# Side-chain swaps in a nanobody against UPF0125 protein PO78_655

The target was UPF0125 protein PO78_655, from Pseudomonadota.

Target sequence: MKISVSYAHPDKPAWMRLEVDEGCTLRAAIERSGILGRYEDIDLERNKVGIFGKIKALDTVLAEGDRVEIYQPIVIDPKTAPRRKRTGGDGAAEAEGPGGG

Starting nanobody, numbered sequentially along its chain: EVQLVESGGGLVQPGGSLTLSCAASGFTFSDYPMAWYRQAPGKKRELVAGLNPDGITVFMDSVKGRFTISRDNAKNSVYLQMNSLRAEDTAVYYCARLVPIDEIPQFEPDSWGQGTLVTVSS

This is the structural model for those sequences.
């Protein structure tokens, strides 16, 4: 089945088509694309991923024509960040797009 | 020679809309991915949206659902429709042609327009 994978890197974007087997997960598609080997800043524990702009779990099974998207991690600007402990990967990897505005 | 000319920038109120256009010449437009980048004061230039020849799009997270990108190969033009504009969208917007990096379908800009200023101010 045919799917696509994209990553909106601020400098060097990637997007491509893949042909994958039925039952392919979101994680497997991203791994097969080779995109992780080219963007060392992608970490599937920090970057949210999705399909058609909606955040999904990495074990989501893909369908024909799905657009797999890798999102940027949320960047916390020290000037605007809540007064919390030093950043250690908390909250910043959360899926804030749908709820935050 | 590759030329990219942006237009459509201006002053707009928060919540407003604006359409940016980029007219391309000097290359086979339909063969290349095209993108919009922006640079706000004191920040690095960053991708806003891209559109490859096959119609696959990429968007920065903060503009998803508000911006759309389209191209017209007959007019050698790419467009950025910006809706629900916010003060944070204030920047100089640049049109860019993208070229593949050899090892995977990763792309980088190789040509830029002069930029068009968008100011969102209440």
């Amino acid at each position: 089945m045919k799917i696509s994978v994209s990553y909106a890197h601020p400098d060097k974007p990637a997007w491509m088509r893949l042909e994958v087997d039925e039952g392919c997960t979101l994680r497997a598609a991203i791994e097969r694309s080779g995109i992780l080997g080219r963007y060392e800043d992608i970490d599937l524990e920090r970057n949210k991923v999705g399909i058609f702009g909606k955040i999904k779990a990495l074990d989501t099974v893909l369908a024909e024509g799905d657009r797999v998207e890798i999102y940027q991690p949320i960047v916390i600007d020290p000037k605007t960040a809540p007064r919390r402990k030093r950043t250690g990967g908390d909250g910043a990897a959360e899926a804030e797009g749908p709820g935050g505005g | 020679e590759v030329q990219l000319v942006e237009s459509g920038g201006g002053l707009v109120q928060p919540g407003g809309s604006l359409t940016l256009s980029c007219a391309a010449s000097g290359f086979t437009f339909s063969d290349y991915p095209m993108a919009w980048y922006r640079q706000a004061p004191g920040k690095k230039r960053e991708l806003v949206a891209g559109l490859n020849p096959d119609g696959i799009t990429v968007f920065m997270d903060s503009v998803k659902g508000r911006f759309t990108i389209s191209r017209d190969n007959a007019k050698n033009s790419v467009y950025l429709q910006m809706n629900s504009l916010r003060a944070e969208d204030t920047a100089v917007y640049y049109c860019a042609r993208l070229v593949p990096i050899d090892e995977i379908p990763q792309f980088e800009p190789d040509s830029w327009g002069q930029g068009t200023l968008v100011t969102v101010s209440s």

All structures and binding outcomes here were computed, and none was measured.

Design 1. For the swap of Gln106 to Ser in the binder's CDR3, predicted binding was about level with the starting sequence, which served as the first reference. Glutamine had rested against target Tyr39 and hydrogen-bonded to it, and the shorter serine did both as well. Binder Glu103 lost its salt bridge to target Arg38 at little apparent cost. The swap was not kept.

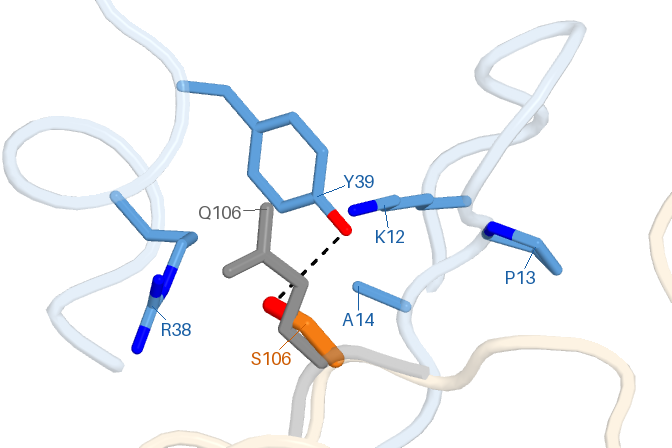
Gln106 to Ser near target Arg38 and Tyr39, with the old side chain gray, the new one orange and target residues blue. Throughout, dashed lines are the polar contacts of just the one model drawn; some don't hold up in repeat predictions, and the text doesn't count them.

Design 2. The binder bearing Ile56 to Phe, Val58 to Asn and Gln106 to Thr was predicted to stick less well than the reference. In CDR2, Ile56 and Val58 had both leaned on target Trp15, with the valine also touching target Ser6 and Ala8. The variant could not be placed reliably. Added bulk or polarity may have disturbed this largely nonpolar patch, and the combination was dropped.

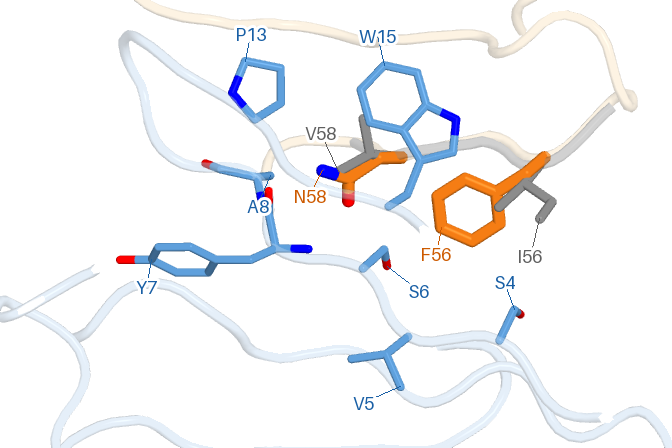
Ile56 to Phe and Val58 to Asn, laid onto the earlier pose beside target Ser6, Ala8 and Trp15.

Design 3. Binding-wise, the variant with Gln106 to Thr alone was predicted to be improved. Threonine gave up the contacts with target Tyr39 and lay against target Lys12. The salt bridge to target Arg38 passed from binder Glu103 to Asp102, and binder Asp54 gained a backbone hydrogen bond to target Arg17. The branched side chain may have helped CDR3 settle differently. This became the reference, and it pointed to the CDR2 swaps as the likely trouble in design 2.

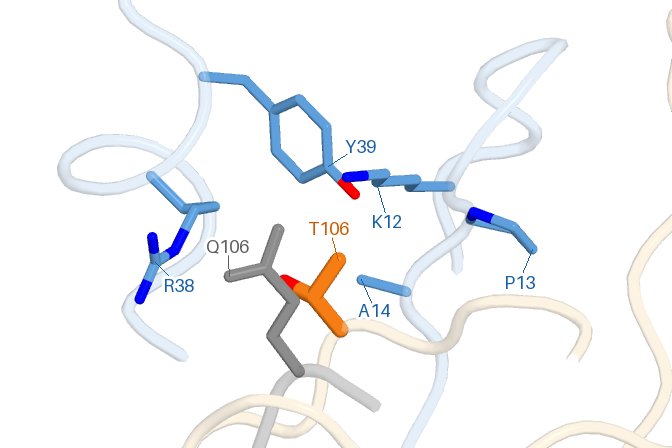
Gln106 to Thr among target Lys12, Arg38 and Tyr39.

Design 4. Swapping Pro33 to Trp and Phe107 to Met greatly weakened predicted binding. Pro33 in CDR1 and Phe107 in CDR3 had both touched target Trp15, and no dependable complex emerged once they were replaced. A large indole may have crowded that site, or methionine may have stood in poorly for a flat ring. Neither swap was kept.

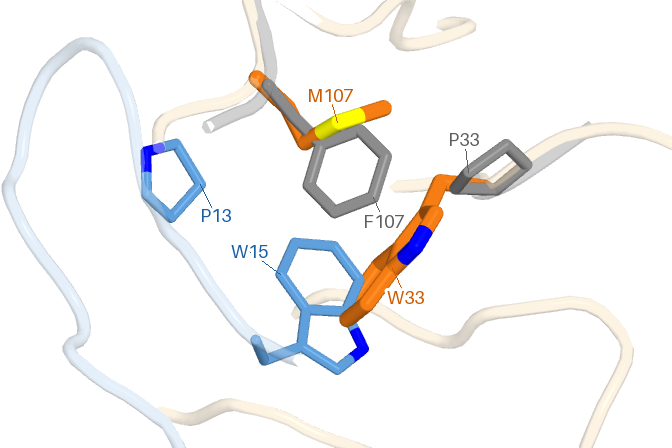
Pro33 to Trp and Phe107 to Met, overlaid on the earlier pose with target Pro13 and Trp15.

Design 5. For Ile56 to Glu, Val58 to Ile and Phe107 to His, the prediction was weaker binding than the reference. Glu56 formed a salt bridge with target Arg17 but lost isoleucine's packing against target Ser4 and Trp15. Ile58 added a contact with target Tyr7, while His107 kept phenylalanine's partners. Two more polar side chains around target Trp15 may have outweighed the gains, and the reference stood.

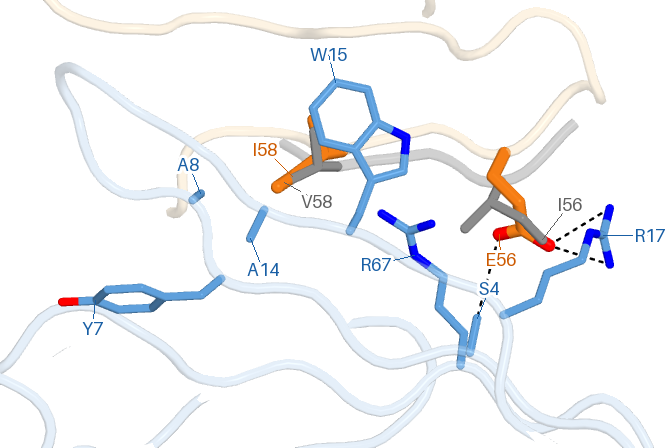
Val58 to Ile and Ile56 to Glu near target Tyr7, Trp15 and Arg17.

Design 6. The binder bearing Glu108 to Lys was expected to hold the target far more weakly than the reference. This CDR3 glutamate had formed a salt bridge with target Lys12. Reversing its charge presumably set two positive groups against each other, although the modelled complex was too uncertain to show it. Glu108 stayed.

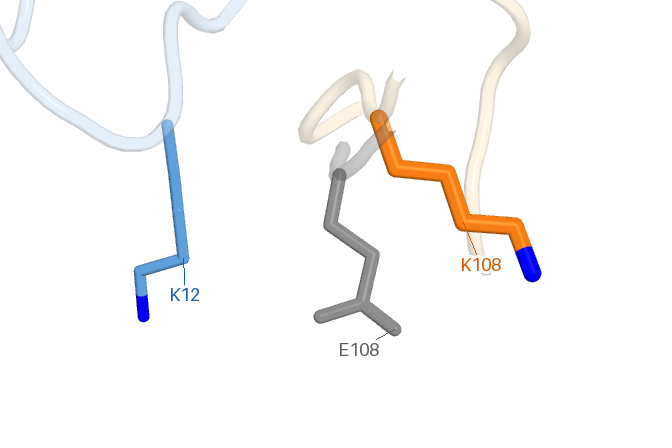
Glu108 to Lys beside target Lys12.

Design 7. In predicted binding, the variant with Ile56 to Glu and Phe59 to Trp was impaired. Glu56 paired with target Arg17 and stayed against target Trp15, while CDR2 position 59 only grazed target Ala8 with either ring. The binder shifted, however, and its framework Asp61 lost contact with target Tyr71 and Gln72. That loss may have offset the new charge pairing. The pair was set aside.

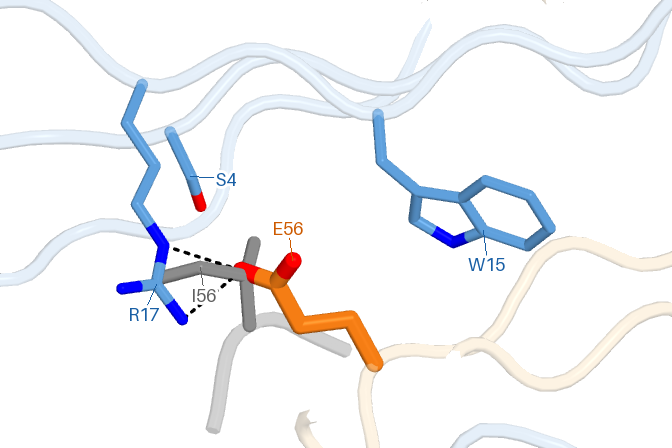
Ile56 to Glu with target Ser4, Trp15 and Arg17.

Design 8. Val58 to Ala sharply weakened predicted binding. Valine had nestled among target Ser6, Ala8 and Trp15, and the alanine variant found no convincing position on the target. Removing just two methyl groups probably left a gap in this packing. Because the swap came alone, it gave direct evidence for keeping Val58.

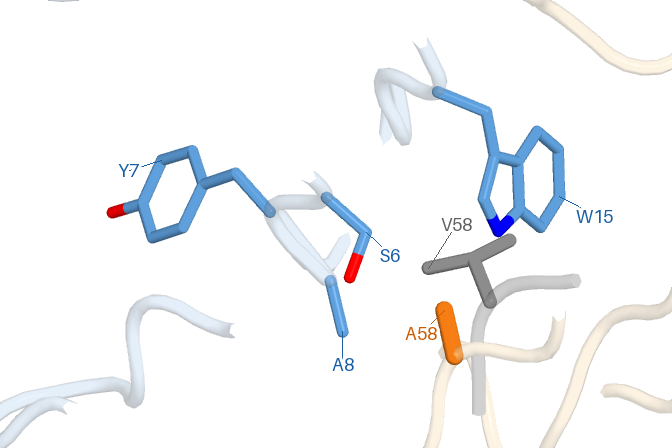
Val58 to Ala near target Ser6, Ala8 and Trp15.

Design 9. For Leu51 to Ile in CDR2, computed binding fell below that of the reference. Both isomers only brushed target Trp15. Elsewhere, binder Ile56 lost contact with target Ser4, while binder Asp54 traded a backbone hydrogen bond to target Arg17 for a salt bridge. These and other mixed changes did not clearly explain the decline. Leu51 was retained.

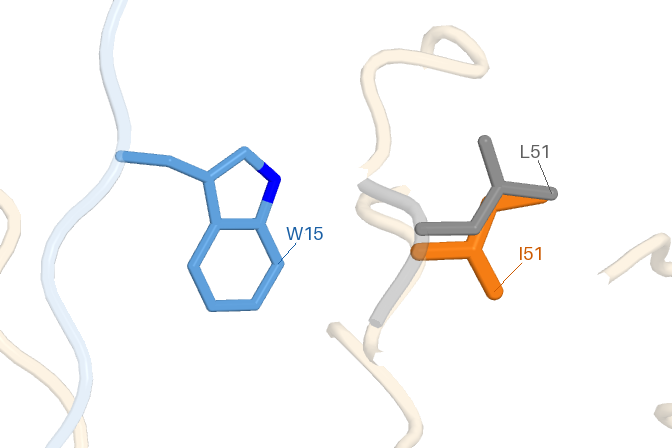
Leu51 to Ile beside target Trp15.

Design 10. The binder bearing Ile56 to Glu and Phe107 to Ile was predicted to stick far less well than the reference. Both original residues had packed against target Trp15, and the variant yielded no trustworthy arrangement. Adding a charge while removing an aromatic ring may have disrupted too much of the tryptophan's surroundings at once. The reference was unchanged.

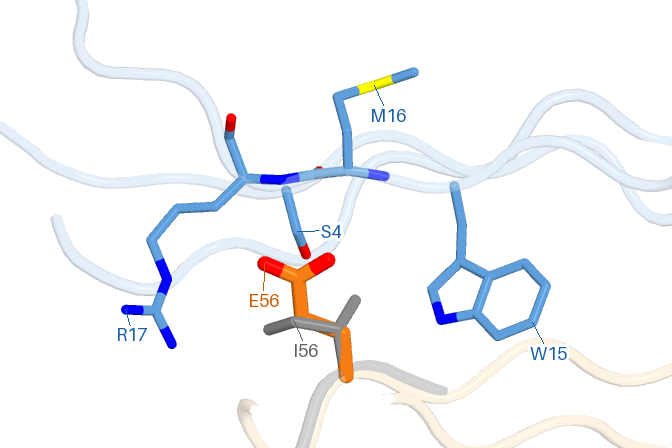
Ile56 to Glu, superimposed on the earlier pose near target Ser4, Trp15 and Arg17.

Design 11. Binding-wise, the variant with Ile56 to Glu, Ile104 to Leu and Pro105 to Gly was computed to be improved. The binder shifted, and Glu56 now hydrogen-bonded to target Ser4 and formed a salt bridge with target Arg67. In CDR3, Leu104 stayed against target Arg38 and reached target Met16 in place of Gly34. Pro105 had only skimmed the target, whereas Gly105 made a backbone-to-backbone hydrogen bond with target Trp15. Glycine offers flexibility and an amide hydrogen that proline lacks, which plausibly helped, though no swap could be credited alone. All three entered the new reference.

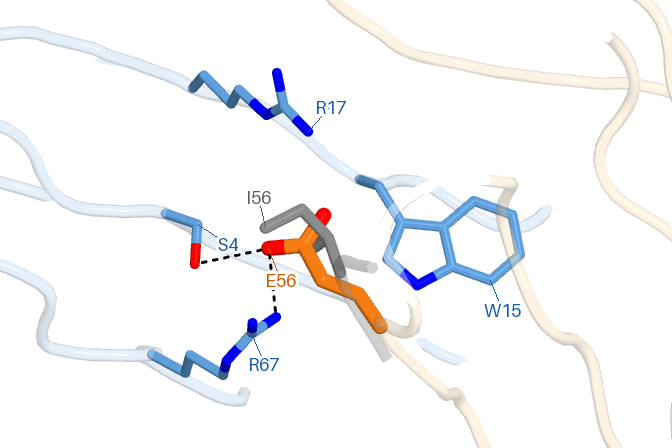
Ile56 to Glu among target Ser4, Trp15, Arg17 and Arg67.

Design 12. Swapping Asn52 to Leu and Gly105 to Phe greatly reduced predicted binding. Asn52 in CDR2 had touched target Trp15, and Gly105 had bonded to that residue's backbone. A phenyl ring may not have fitted where the chains ran so close, but without a reliable structure the loss of asparagine remained a possible cause too. Both swaps were discarded.

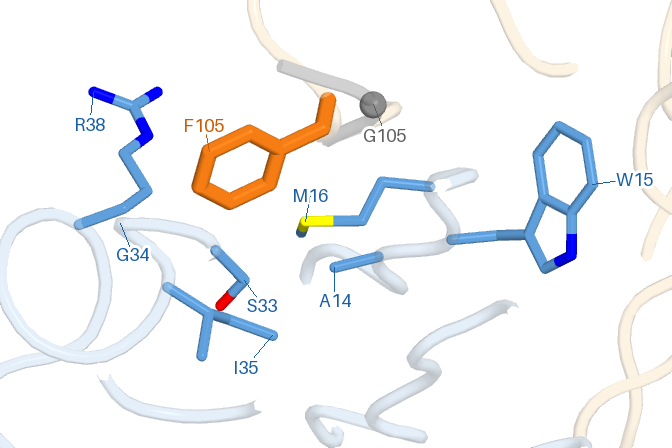
Gly105 to Phe near target Trp15, Met16 and Arg38.

Design 13. For Gly105 to Thr alone, the predicted result was weaker binding than the reference. Threonine kept the backbone bond to target Trp15, touched target Met16 and hydrogen-bonded to target Arg38. Meanwhile, binder Asp102 and Leu104 stopped packing against that arginine. The new side chain seemed to gain its contacts at its neighbours' expense, and Gly105 stayed.

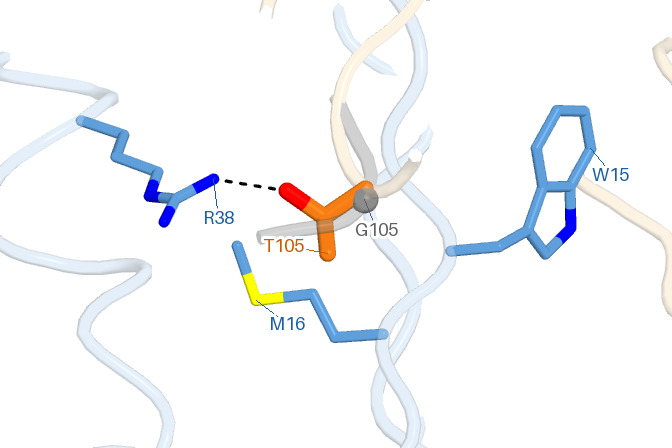
Gly105 to Thr with target Trp15, Met16 and Arg38.

Design 14. The binder bearing Leu98 to His, Thr106 to Trp and Pro109 to Ser was expected to bind much more weakly than the reference. Among these CDR3 residues, Leu98 had covered target Pro13 and Trp15, Thr106 had met target Arg38 and Tyr39, and Pro109 had scarcely reached target Asp11. The variant's placement was uncertain, leaving polarity at 98, bulk at 106 and a looser loop as possible causes. None of the swaps was carried forward.

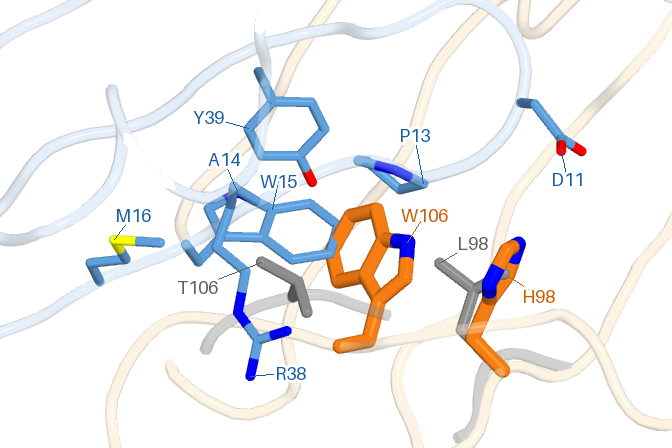
Thr106 to Trp and Leu98 to His, laid onto the earlier pose with target Pro13, Trp15, Arg38 and Tyr39.

Design 15. In modelled binding, the variant with Leu104 to Ile and Phe107 to Gly was severely impaired. Ile104 kept leucine's partners and added target Ile35. Gly107 preserved the backbone hydrogen bond to target Pro13 but had no ring to lay against target Trp15, which also lost its packing with binder Glu56. The missing ring seemed the likelier cause, though it was not tested alone. The reference stood.

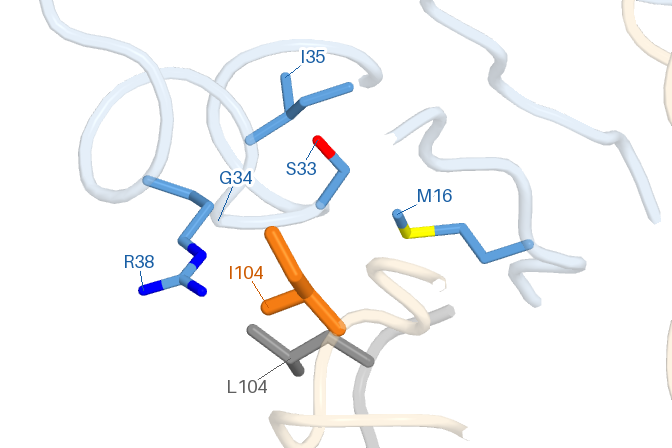
Leu104 to Ile near target Met16, Ile35 and Arg38.

Design 16. Asp102 to Tyr weakened predicted binding by a wide margin. This CDR3 aspartate had lain against target Arg38 and formed a salt bridge with it. The variant gave no credible complex, probably because a large neutral ring could not replace a compact negative charge. Asp102 was kept.

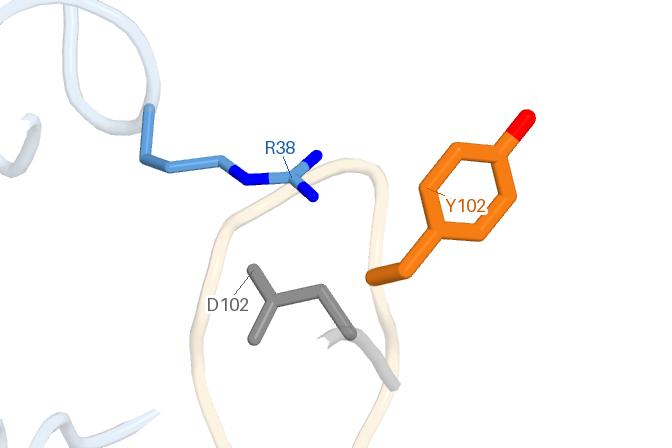
Asp102 to Tyr, overlaid on the earlier pose beside target Arg38.

Design 17. For Pro33 to Ala and Asp54 to Glu, predicted binding was essentially unchanged from the reference. Alanine made only glancing contact with target Trp15, while the longer acid in CDR2 preserved the salt bridge to target Arg17. Binder Lys64 and Glu108 gained salt bridges to target Glu69 and Lys12, respectively. The two modest swaps appeared to be tolerated together, but were not adopted.

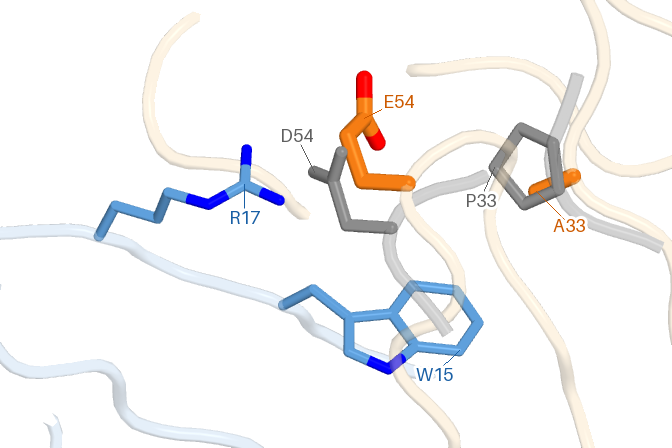
Asp54 to Glu and Pro33 to Ala with target Trp15 and Arg17.

Design 18. The binder bearing Thr106 to Ile and Phe107 to Ala was predicted to stick less well than the reference. Ile106 touched target Arg38 and Tyr39, as threonine had. Ala107 held the backbone bond to target Pro13 but lost contact with target Trp15, again suggesting that the ring supplied something the backbone could not. The pair was dropped.

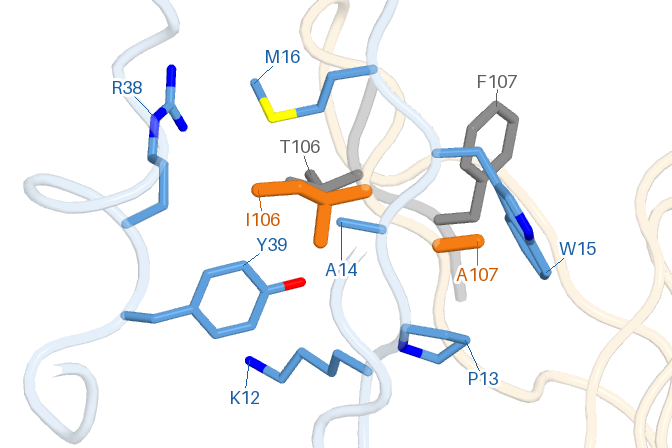
Thr106 to Ile and Phe107 to Ala near target Pro13, Trp15, Arg38 and Tyr39.

Design 19. Binding-wise, the variant with Pro53 to Asp and Glu56 to Ile was predicted to be improved. Pro53 in CDR2 had made no lasting contact, whereas Asp53 joined binder Asp54 in pairing with target Arg17. The restored Ile56 gave up glutamate's bonds to target Ser4 and Arg67 but still packed against target Trp15 and Arg67. An acid may have been more useful at 53 than at 56, although the swaps were not separated. This became the reference.

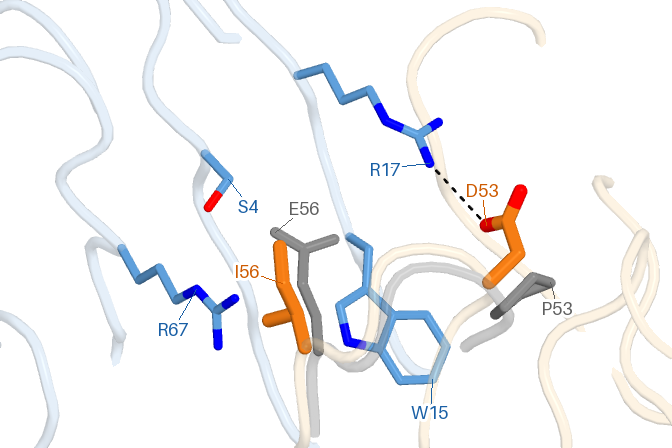
Glu56 to Ile and Pro53 to Asp among target Ser4, Trp15, Arg17 and Arg67.

Design 19 was the best overall, differing from the start by Pro53 to Asp, Ile104 to Leu, Pro105 to Gly and Gln106 to Thr. Its predicted binding was far better than that of the starting nanobody, and its interface was modelled with moderate confidence.

Final sequence: EVQLVESGGGLVQPGGSLTLSCAASGFTFSDYPMAWYRQAPGKKRELVAGLNDDGITVFMDSVKGRFTISRDNAKNSVYLQMNSLRAEDTAVYYCARLVPIDELGTFEPDSWGQGTLVTVSS

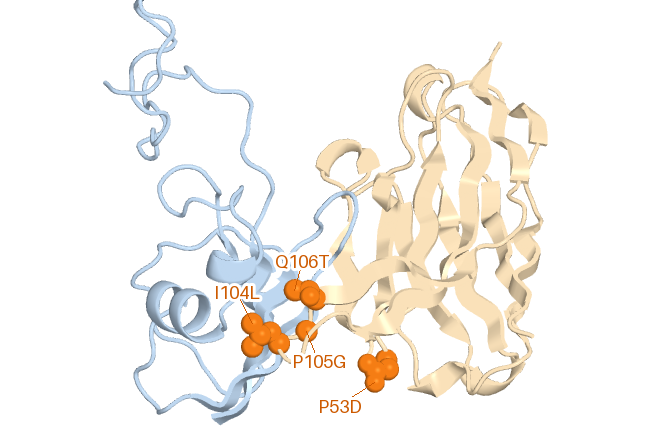
The whole final complex, with the target pale blue, the binder pale orange and the side chains that differ from the start as orange spheres.

Against this target, the predictions favored a close, mostly nonpolar enclosure of target Trp15, built from binder Pro33, Asn52, Ile56, Val58, Leu98 and Phe107. The clearest case was position 58, where branched valine far outperformed alanine. Every design that replaced Phe107 also fared worse, though always alongside other swaps. Glutamate at 56 appeared in both better and worse designs, so its value seemed to depend on context.

Around that core, the predictions favored acids facing the target's basic residues: binder positions 53 and 54 at Arg17, 102 at Arg38 and 108 at Lys12. In CDR3 they preferred threonine at 106 and glycine at 105, the latter accompanied by leucine at 104. Hydrogen bonds from the binder's backbone at 47, 105 and 107 tied it to the backbone of target Pro10, Trp15 and Pro13.

The changes to avoid, according to the predictions, were shrinking Val58, removing or reversing the charges at 102 and 108, adding bulk at 105 and, probably, giving up the phenyl ring at 107. They favored new contacts that left the packing around target Trp15 and the charge pairs with target Lys12, Arg17 and Arg38 largely in place.